# Substitutions in a nanobody designed against a DUF134 protein

The target was a bacterial DUF134 domain-containing protein.

Target sequence: MARPQRNRKICTGPNILQFAPAGATQTVQLTVDEYEALRWVDFEKLTHKEAAQLMDVSRTTVTEIYESARNKVAECIVTGKGLSIEGGNYHICDGHPKYGCTRQCEKRLNHPLYKTYNGKESTL

Starting nanobody, numbered sequentially rather than by an antibody scheme: QVQLVESGGGLVQPGGSLRLSCAASGFTSKHYLMNWYRQVPGQGLEWVTSITFAGHTYYADSVKGRFTVSRDNPKSTVSLQMNSLKPEDTGVYYCMAENLLDPDDVHWGQGTQVTVSS

Predicted complex (target, then binder):
């Protein structure tokens, strides 16, 4: 019995989509879910298990995505290719406070569902 | 049980500086995003700044360039350096910790008053 797999959850995606050394003629595609795995594991110092929870996938899936991403970055650096961030199987979180998205902090933190918005401030 | 205690508030003239501190106890810090919010008179609760465990910082546009958040993970403290203070910065400043892995695990301090007035 086949079970549909969930799109990988990401916060907001990258701001910069293209990186290239001068004169580069070839480009490696880094997918948006690969970008997110690098961001959680290498940039934010999370374990694969923790990143899997945030991306709403299995730990094994994060390990596979992360290893693919690391190989692509290494290829760009070693061979002088450009890097293009696009594609992949993902969805962007909606900024709801219960989903832990740090890159959408202002929008998420202004969300009316925050528990302390009214309840604790009036008596402290 | 997680507790957050803010300190360092006070009265200051426009253009002055204050340094707020938030002492956290009762939690392991790795998964907590640490935040500062303020309750400004005549406005709702406003996000000011955030800092991740890895030290990456985010600021509301209204405070960029004037405020600096820092985090000392071994000491479980977060600091907010506020420079070039303006009357519109007046409010009660709250430290808030949220667990990135458990969205129901959110903790607020009791707040510290900052007043910017001539």
């Amino acid at each position: 019995m086949a079970r549909p797999q969930r799109n990988r959850k990401i916060c907001t995606g990258p701001n910069i989509l293209q990186f290239a050394p001068a004169g580069a003629t070839q480009t490696v595609q880094l997918t948006v879910d690969e970008y997110e795995a690098l961001r959680w594991v290498d940039f934010e110092k999370l374990t694969h298990k923790e990143a899997a929870q945030l991306m709403d996938v299995s730990r094994t899936t994060v390990t596979e995505i992360y290893e693919s991403a690391r190989n692509k970055v290494a290829e760009c650096i070693v061979t002088g290719k450009g890097l293009s961030i696009e594609g992949g199987n993902y969805h962007i979180c909606d900024g709801h406070p219960k989903y832990g998205c740090t890159r959408q902090c202002e929008k998420r933190l202004n969300h009316p569902l925050y528990k302390t918005y009214n309840g604790k401030e009036s008596t402290l | 049980q997680v507790q957050l205690v803010e300190s360092g508030g006070g009265l200051v003239q426009p253009g002055g500086s204050l340094r707020l501190s938030c002492a956290a106890s009762g939690f392991t810090s790795k998964h907590y995003l640490m935040n500062w919010y303020r309750q400004v008179p005549g406005q709702g609760l406003e996000w000011v700044t955030s800092i991740t465990f890895a030290g990456h910082t985010y600021y509301a546009d209204s405070v960029k360039g004037r405020f600096t958040v820092s985090r000392d993970n071994p000491k479980s403290t977060v600091s907010l350096q506020m420079n070039s203070l303006k009357p519109e910065d007046t409010g009660v400043y709250y430290c808030m910790a949220e667990n990135l892995l458990d969205p129901d695990d959110v903790h607020w301090g009791q707040g510290t008053q900052v007043t910017v007035s001539s």

All structures and changes in binding described here were predicted by computation, and none was checked by experiment.

1. The model said A54->R greatly weakened the interface. In the starting design, which served as the first reference, A54 of the binder's CDR2 rested against the target's E44. Arginine might seem a natural partner for that glutamate, but the variant could not be placed on the target with confidence. The spot may have been too tight for so long a side chain.

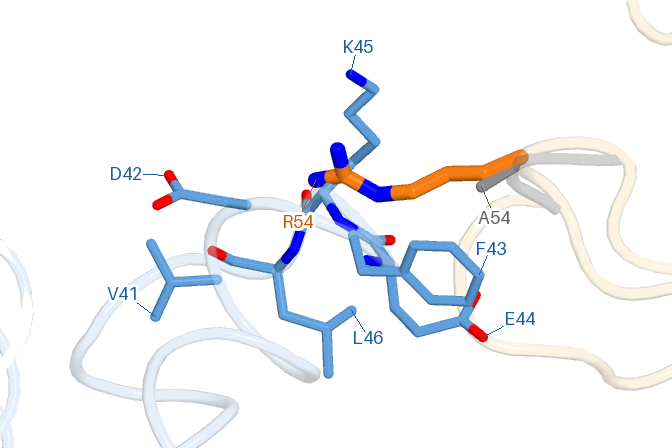
A54->R laid onto the earlier design's pose near target F43, E44 and K45, with the old side chain gray, the new one orange and target residues blue. Throughout, dashed lines are the polar contacts of just the one model drawn; a bond that most other predictions lack is treated as absent in the text.

2. Honestly, N35->R/S50->R/L100->A looked like a big step backward in the prediction. No reliable binding pose emerged. The binder's N35 and S50 had made no lasting contact with the target, while L100 in CDR3 had lain against target G100 and T102. Trimming the leucine could have removed useful packing, and the arginines could have crowded their surroundings, but the effects could not be separated.

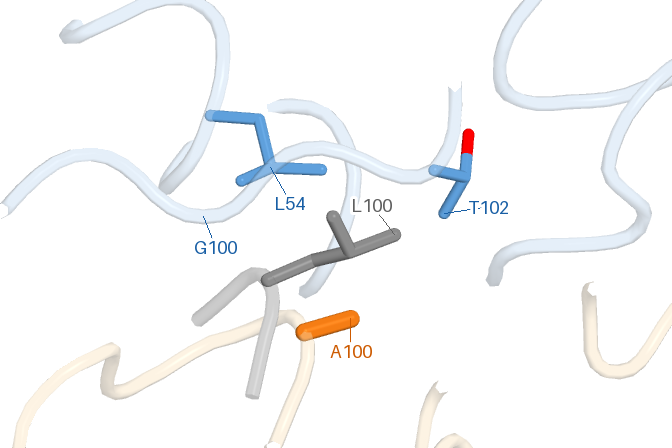
L100->A beside target L54, G100 and T102.

3. The next variant carried P103->I, and its predicted affinity roughly matched the reference. The CDR3 proline had touched target K98, and isoleucine reached both K98 and P97. The binder also moved, bringing its T52 against target T102 and its Y58 against T102 and R103. The extra contacts brought no clear benefit, and the proline stayed.

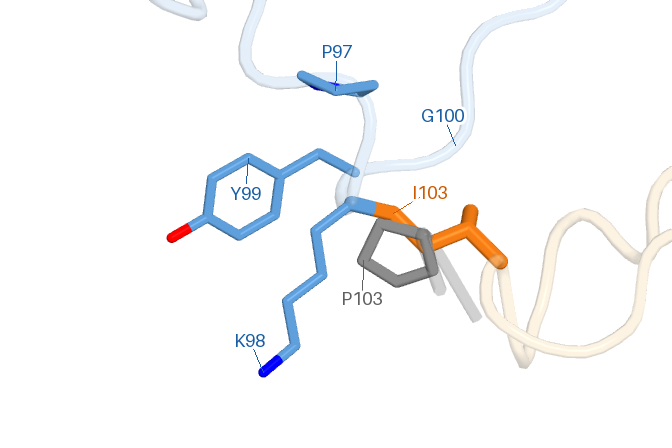
P103->I beside target P97, K98, Y99 and G100.

4. With H56->N/Y58->Q/D104->N in place, the binder was predicted to outperform the reference. In CDR2, N56 kept the histidine's contact with target F43 and its hydrogen bond to E44, and added a hydrogen bond to the F43 backbone. Y58 had only grazed target E44 and R103, whereas Q58 lay against R103 and Q104 and hydrogen-bonded to the Q104 backbone. Position 104 in CDR3 stayed marginal, brushing target Y117 instead of K98.

As the binder resettled, its L45 met target L124, its L100 met C101, and its W108 bonded to the N118 backbone. Amides suit exposed backbone because they both donate and accept hydrogen bonds, which may explain the gain, though no single substitution could be credited. All three were carried into the new reference.

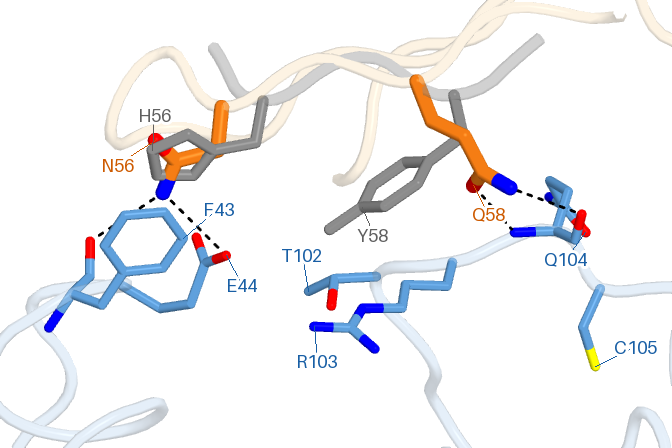
H56->N and Y58->Q with target F43, E44, R103 and Q104.

5. Per the model, L101->R probably lowered affinity sharply. This CDR3 leucine had nestled against E50, Q53 and L54 on a target helix, with its backbone hydrogen-bonded to Q53. The arginine variant had no dependable pose. Despite the nearby glutamate, the site seemed to favor a compact hydrophobic group over a long, charged one.

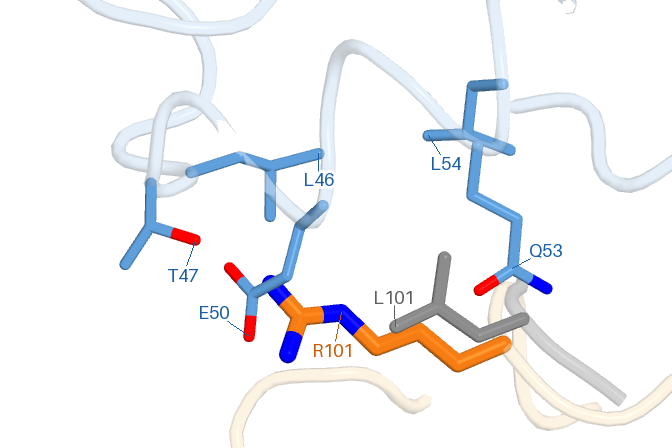
L101->R laid onto the earlier design's pose near target E50, Q53 and L54.

6. The model said A54->G/N56->D/L101->F severely weakened the interface. It found no convincing arrangement for the complex. Glycine removed the methyl group that had touched target E44 and K45, aspartate put a negative charge where N56 had bonded to E44, and phenylalanine brought a rigid ring to the leucine's site on the helix. Any of these could have been responsible.

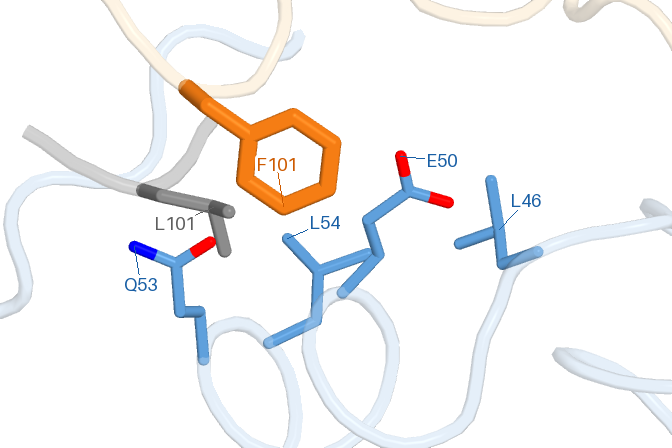
L101->F beside target L46, E50, Q53 and L54.

7. Honestly, the K30->R mutant looked like a wash in the prediction. The CDR1 lysine had formed a salt bridge with target E50. Arginine instead leaned on L46 and E50 and hydrogen-bonded to the K45 backbone, while the binder's H31 lost its packing against E50. The gains and losses may have canceled, and K30 was retained.

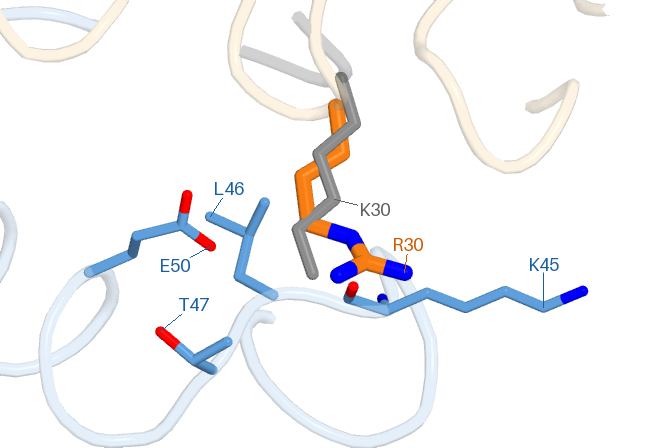
K30->R with target K45, L46, T47 and E50.

8. The next variant carried L33->I, and its predicted affinity increased relative to the reference. Both versions of this CDR1 residue touched target T102, so the visible differences lay elsewhere. The binder adjusted its position: E98 gained a hydrogen bond to the target's R103 backbone, L100 reached L46, and P103 reached G100. Meanwhile, framework Y37 lost its bond to target Y114, and L45 and Y94 left target K120.

Isoleucine branches closer to the backbone than leucine, and that shape may have helped seat the neighboring CDR3. This variant became the reference.

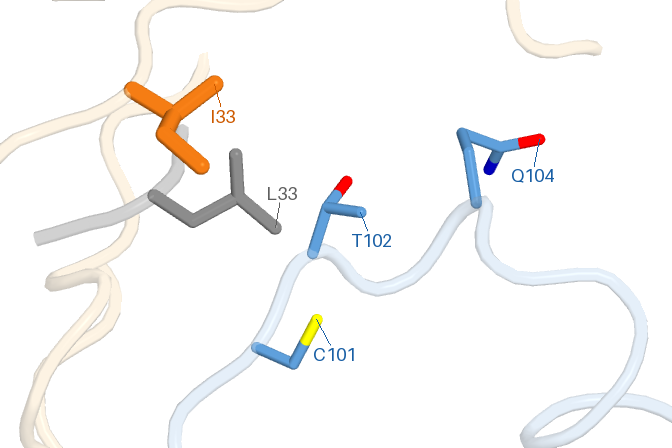
L33->I beside target C101, T102 and Q104.

9. With K30->N in place, the binder was predicted to underperform the reference. By now the lysine only skimmed target K45, T47 and E50, and asparagine made no persistent contact at all. Such faint contacts explained little. Since arginine had been tolerated here, a long, positive side chain near E50 may have helped even without a stable salt bridge.

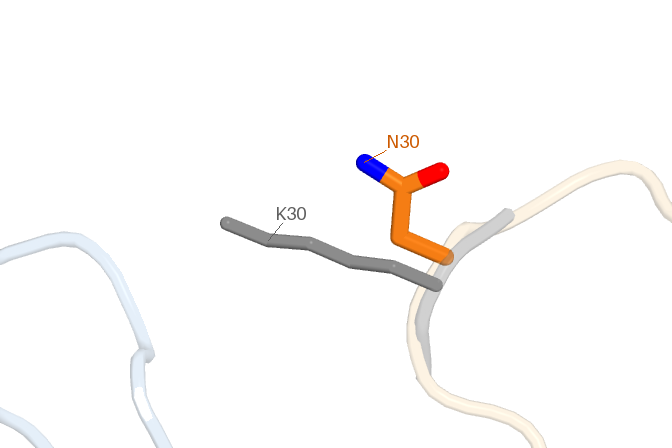
K30->N, with the old binder laid onto the new pose and no target residue close enough to draw.

10. Per the model, E98->W probably lowered affinity. The CDR3 glutamate had lain along target T102 and R103 and hydrogen-bonded to the R103 backbone. Tryptophan gave up those contacts for G100, C101 and R108. The binder shifted, gaining contacts through T52, Q58 and L100, but its P103 came away from target Y99 and G100. The added bulk apparently did not make up for a well-placed polar group.

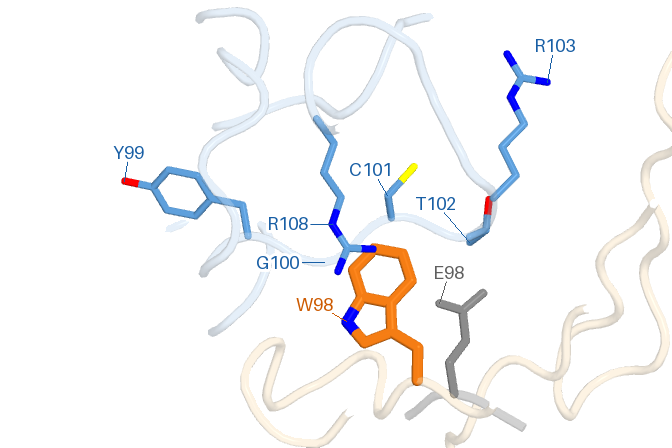
E98->W with target G100, C101, T102, R103 and R108.

11. The model said L100->Y weakened the interface by a wide margin. The binder's leucine had sat among target W40, L46 and L54, with a backbone-to-backbone hydrogen bond to C101. Tyrosine still touched W40 and L46 and reached R103, but lost both L54 and the hydrogen bond. The larger ring probably fitted this hydrophobic patch poorly and pulled the two backbones out of alignment.

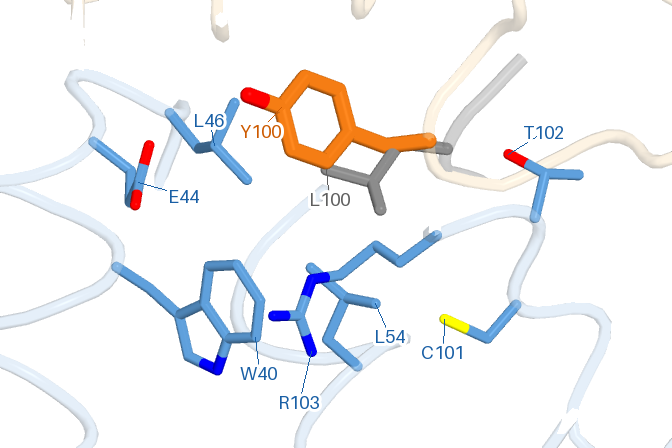
L100->Y among target W40, L46, L54, C101 and R103.

12. Honestly, the D105->N mutant looked like a step backward in the prediction. Neither side chain at this CDR3 position stayed in touch with the target, yet the pose changed. The binder's E98 lost its packing and hydrogen bond with target R103, and its P103 left G100, while Y37, T52 and Q58 gained contacts. The aspartate may have supported the loop's shape or supplied a helpful charge, but the contacts did not establish a cause.

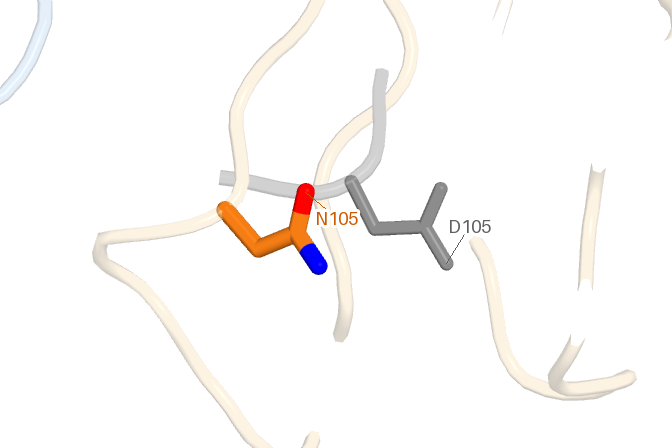
D105->N, with no target residue close enough to draw.

13. The next variant carried N56->F, and its predicted affinity fell far below the reference. Phenylalanine could not make the asparagine's hydrogen bonds to target E44 and the F43 backbone, and it ended up against T12 and R39. In the altered pose, the binder's I33 left target T102, W47 moved from Q104 to E106, Y37 switched its bond to the Q104 backbone, and A54 met F43. Both histidine and asparagine had bonded to E44, suggesting that polar contact here helped position the whole binder.

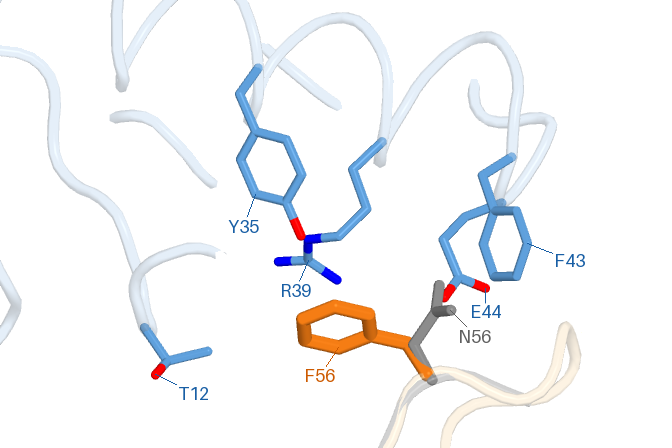
N56->F, with the old binder laid onto the new pose, near target T12, R39, F43 and E44.

14. With L101->D in place, the binder was predicted to perform far worse than the reference. No trustworthy pose was found. Aspartate removed the hydrophobic surface that had met target E50, Q53 and L54, and would have put a negative charge near E50. With arginine also poorly tolerated, the likely requirement was nonpolar packing.

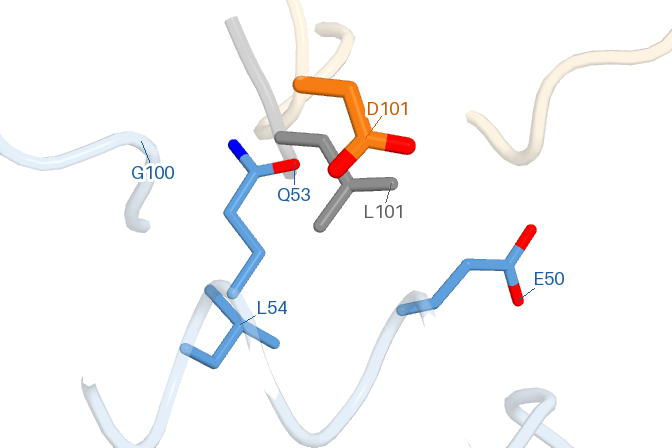
L101->D laid onto the earlier design's pose near target E50, Q53 and L54.

15. Per the model, I33->P/N56->S/E98->D probably cut affinity drastically. The binder's placement became uncertain. Proline constrained the backbone at a residue that had touched target T102, while serine and aspartate shortened the side chains that had bonded to the target at F43 and E44 and at R103, respectively. Lost reach and a distorted backbone were both plausible causes, and this variant could not distinguish them.

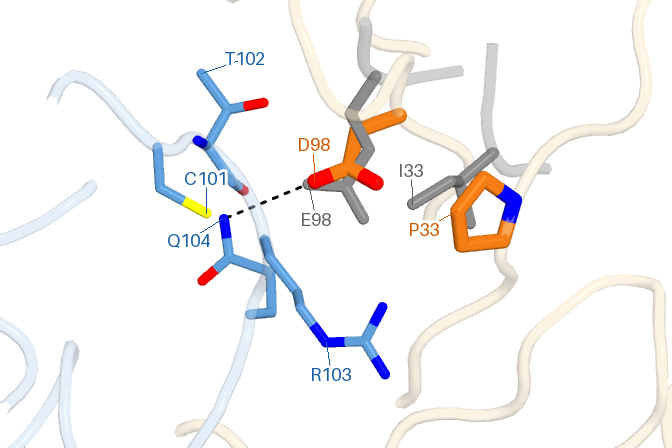
E98->D and I33->P beside target C101, T102, R103 and Q104.

16. The model said N104->L left the strength of the interface about the same. The CDR3 asparagine had no consistent partner, whereas leucine rested against target Y117. As the binder moved, its T52 and Q58 met target T102 and R103, and its Y37 traded a hydrogen bond with Q104 for one with Y114. However, binder E98 lost its hold on R103. The exchange seemed to be even, and N104 stayed.

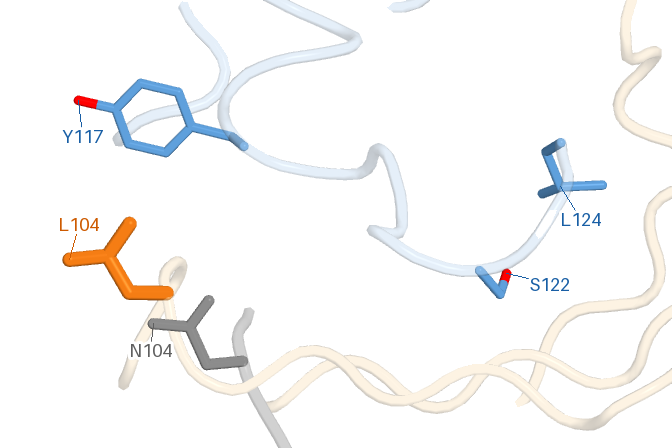
N104->L near target Y117, S122 and L124.

The best design overall was variant 8, which combined L33->I/H56->N/Y58->Q/D104->N. It was predicted to bind far better than the starting nanobody, although confidence in its modelled interface was only moderate.

Final sequence: QVQLVESGGGLVQPGGSLRLSCAASGFTSKHYIMNWYRQVPGQGLEWVTSITFAGNTQYADSVKGRFTVSRDNPKSTVSLQMNSLKPEDTGVYYCMAENLLDPNDVHWGQGTQVTVSS

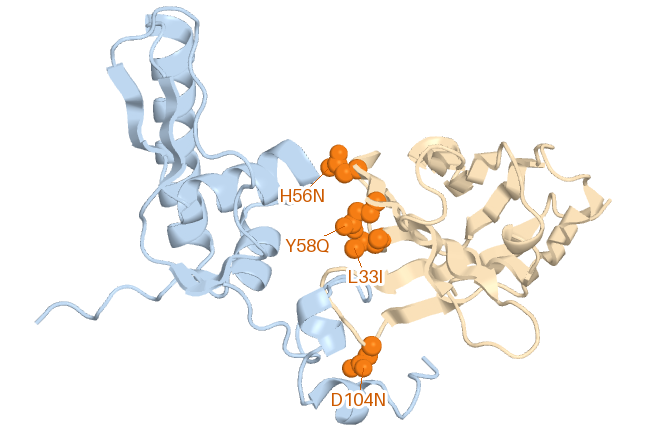
The whole final complex, with the target pale blue, the binder pale orange and side chains that differ from the start shown as orange spheres.

Against this target, the predictions favored medium-sized hydrophobic side chains in CDR3: binder L100 against target W40, L46 and L54, and binder L101 against E50, Q53 and L54, each also making a backbone hydrogen bond. Along the target loop from Y99 to Q104, they favored branched I33 against T102 and polar E98 bonded to the R103 backbone, with P103 and framework Y37 and W47 adding contacts. Around target F43 and E44, they favored a small residue at binder position 54 and hydrogen-bonding residues such as T52 and N56. Near target E50, binder H31 supplied a hydrogen bond, and either lysine or arginine served at position 30.

Binder positions 103 and 104 tolerated the hydrophobic replacements tried, whereas D105 was worth keeping despite having no steady contact. The predictions disfavored charge at binder position 101, arginine at 54, asparagine at 30, and large aromatic rings at 56, 98 or 100.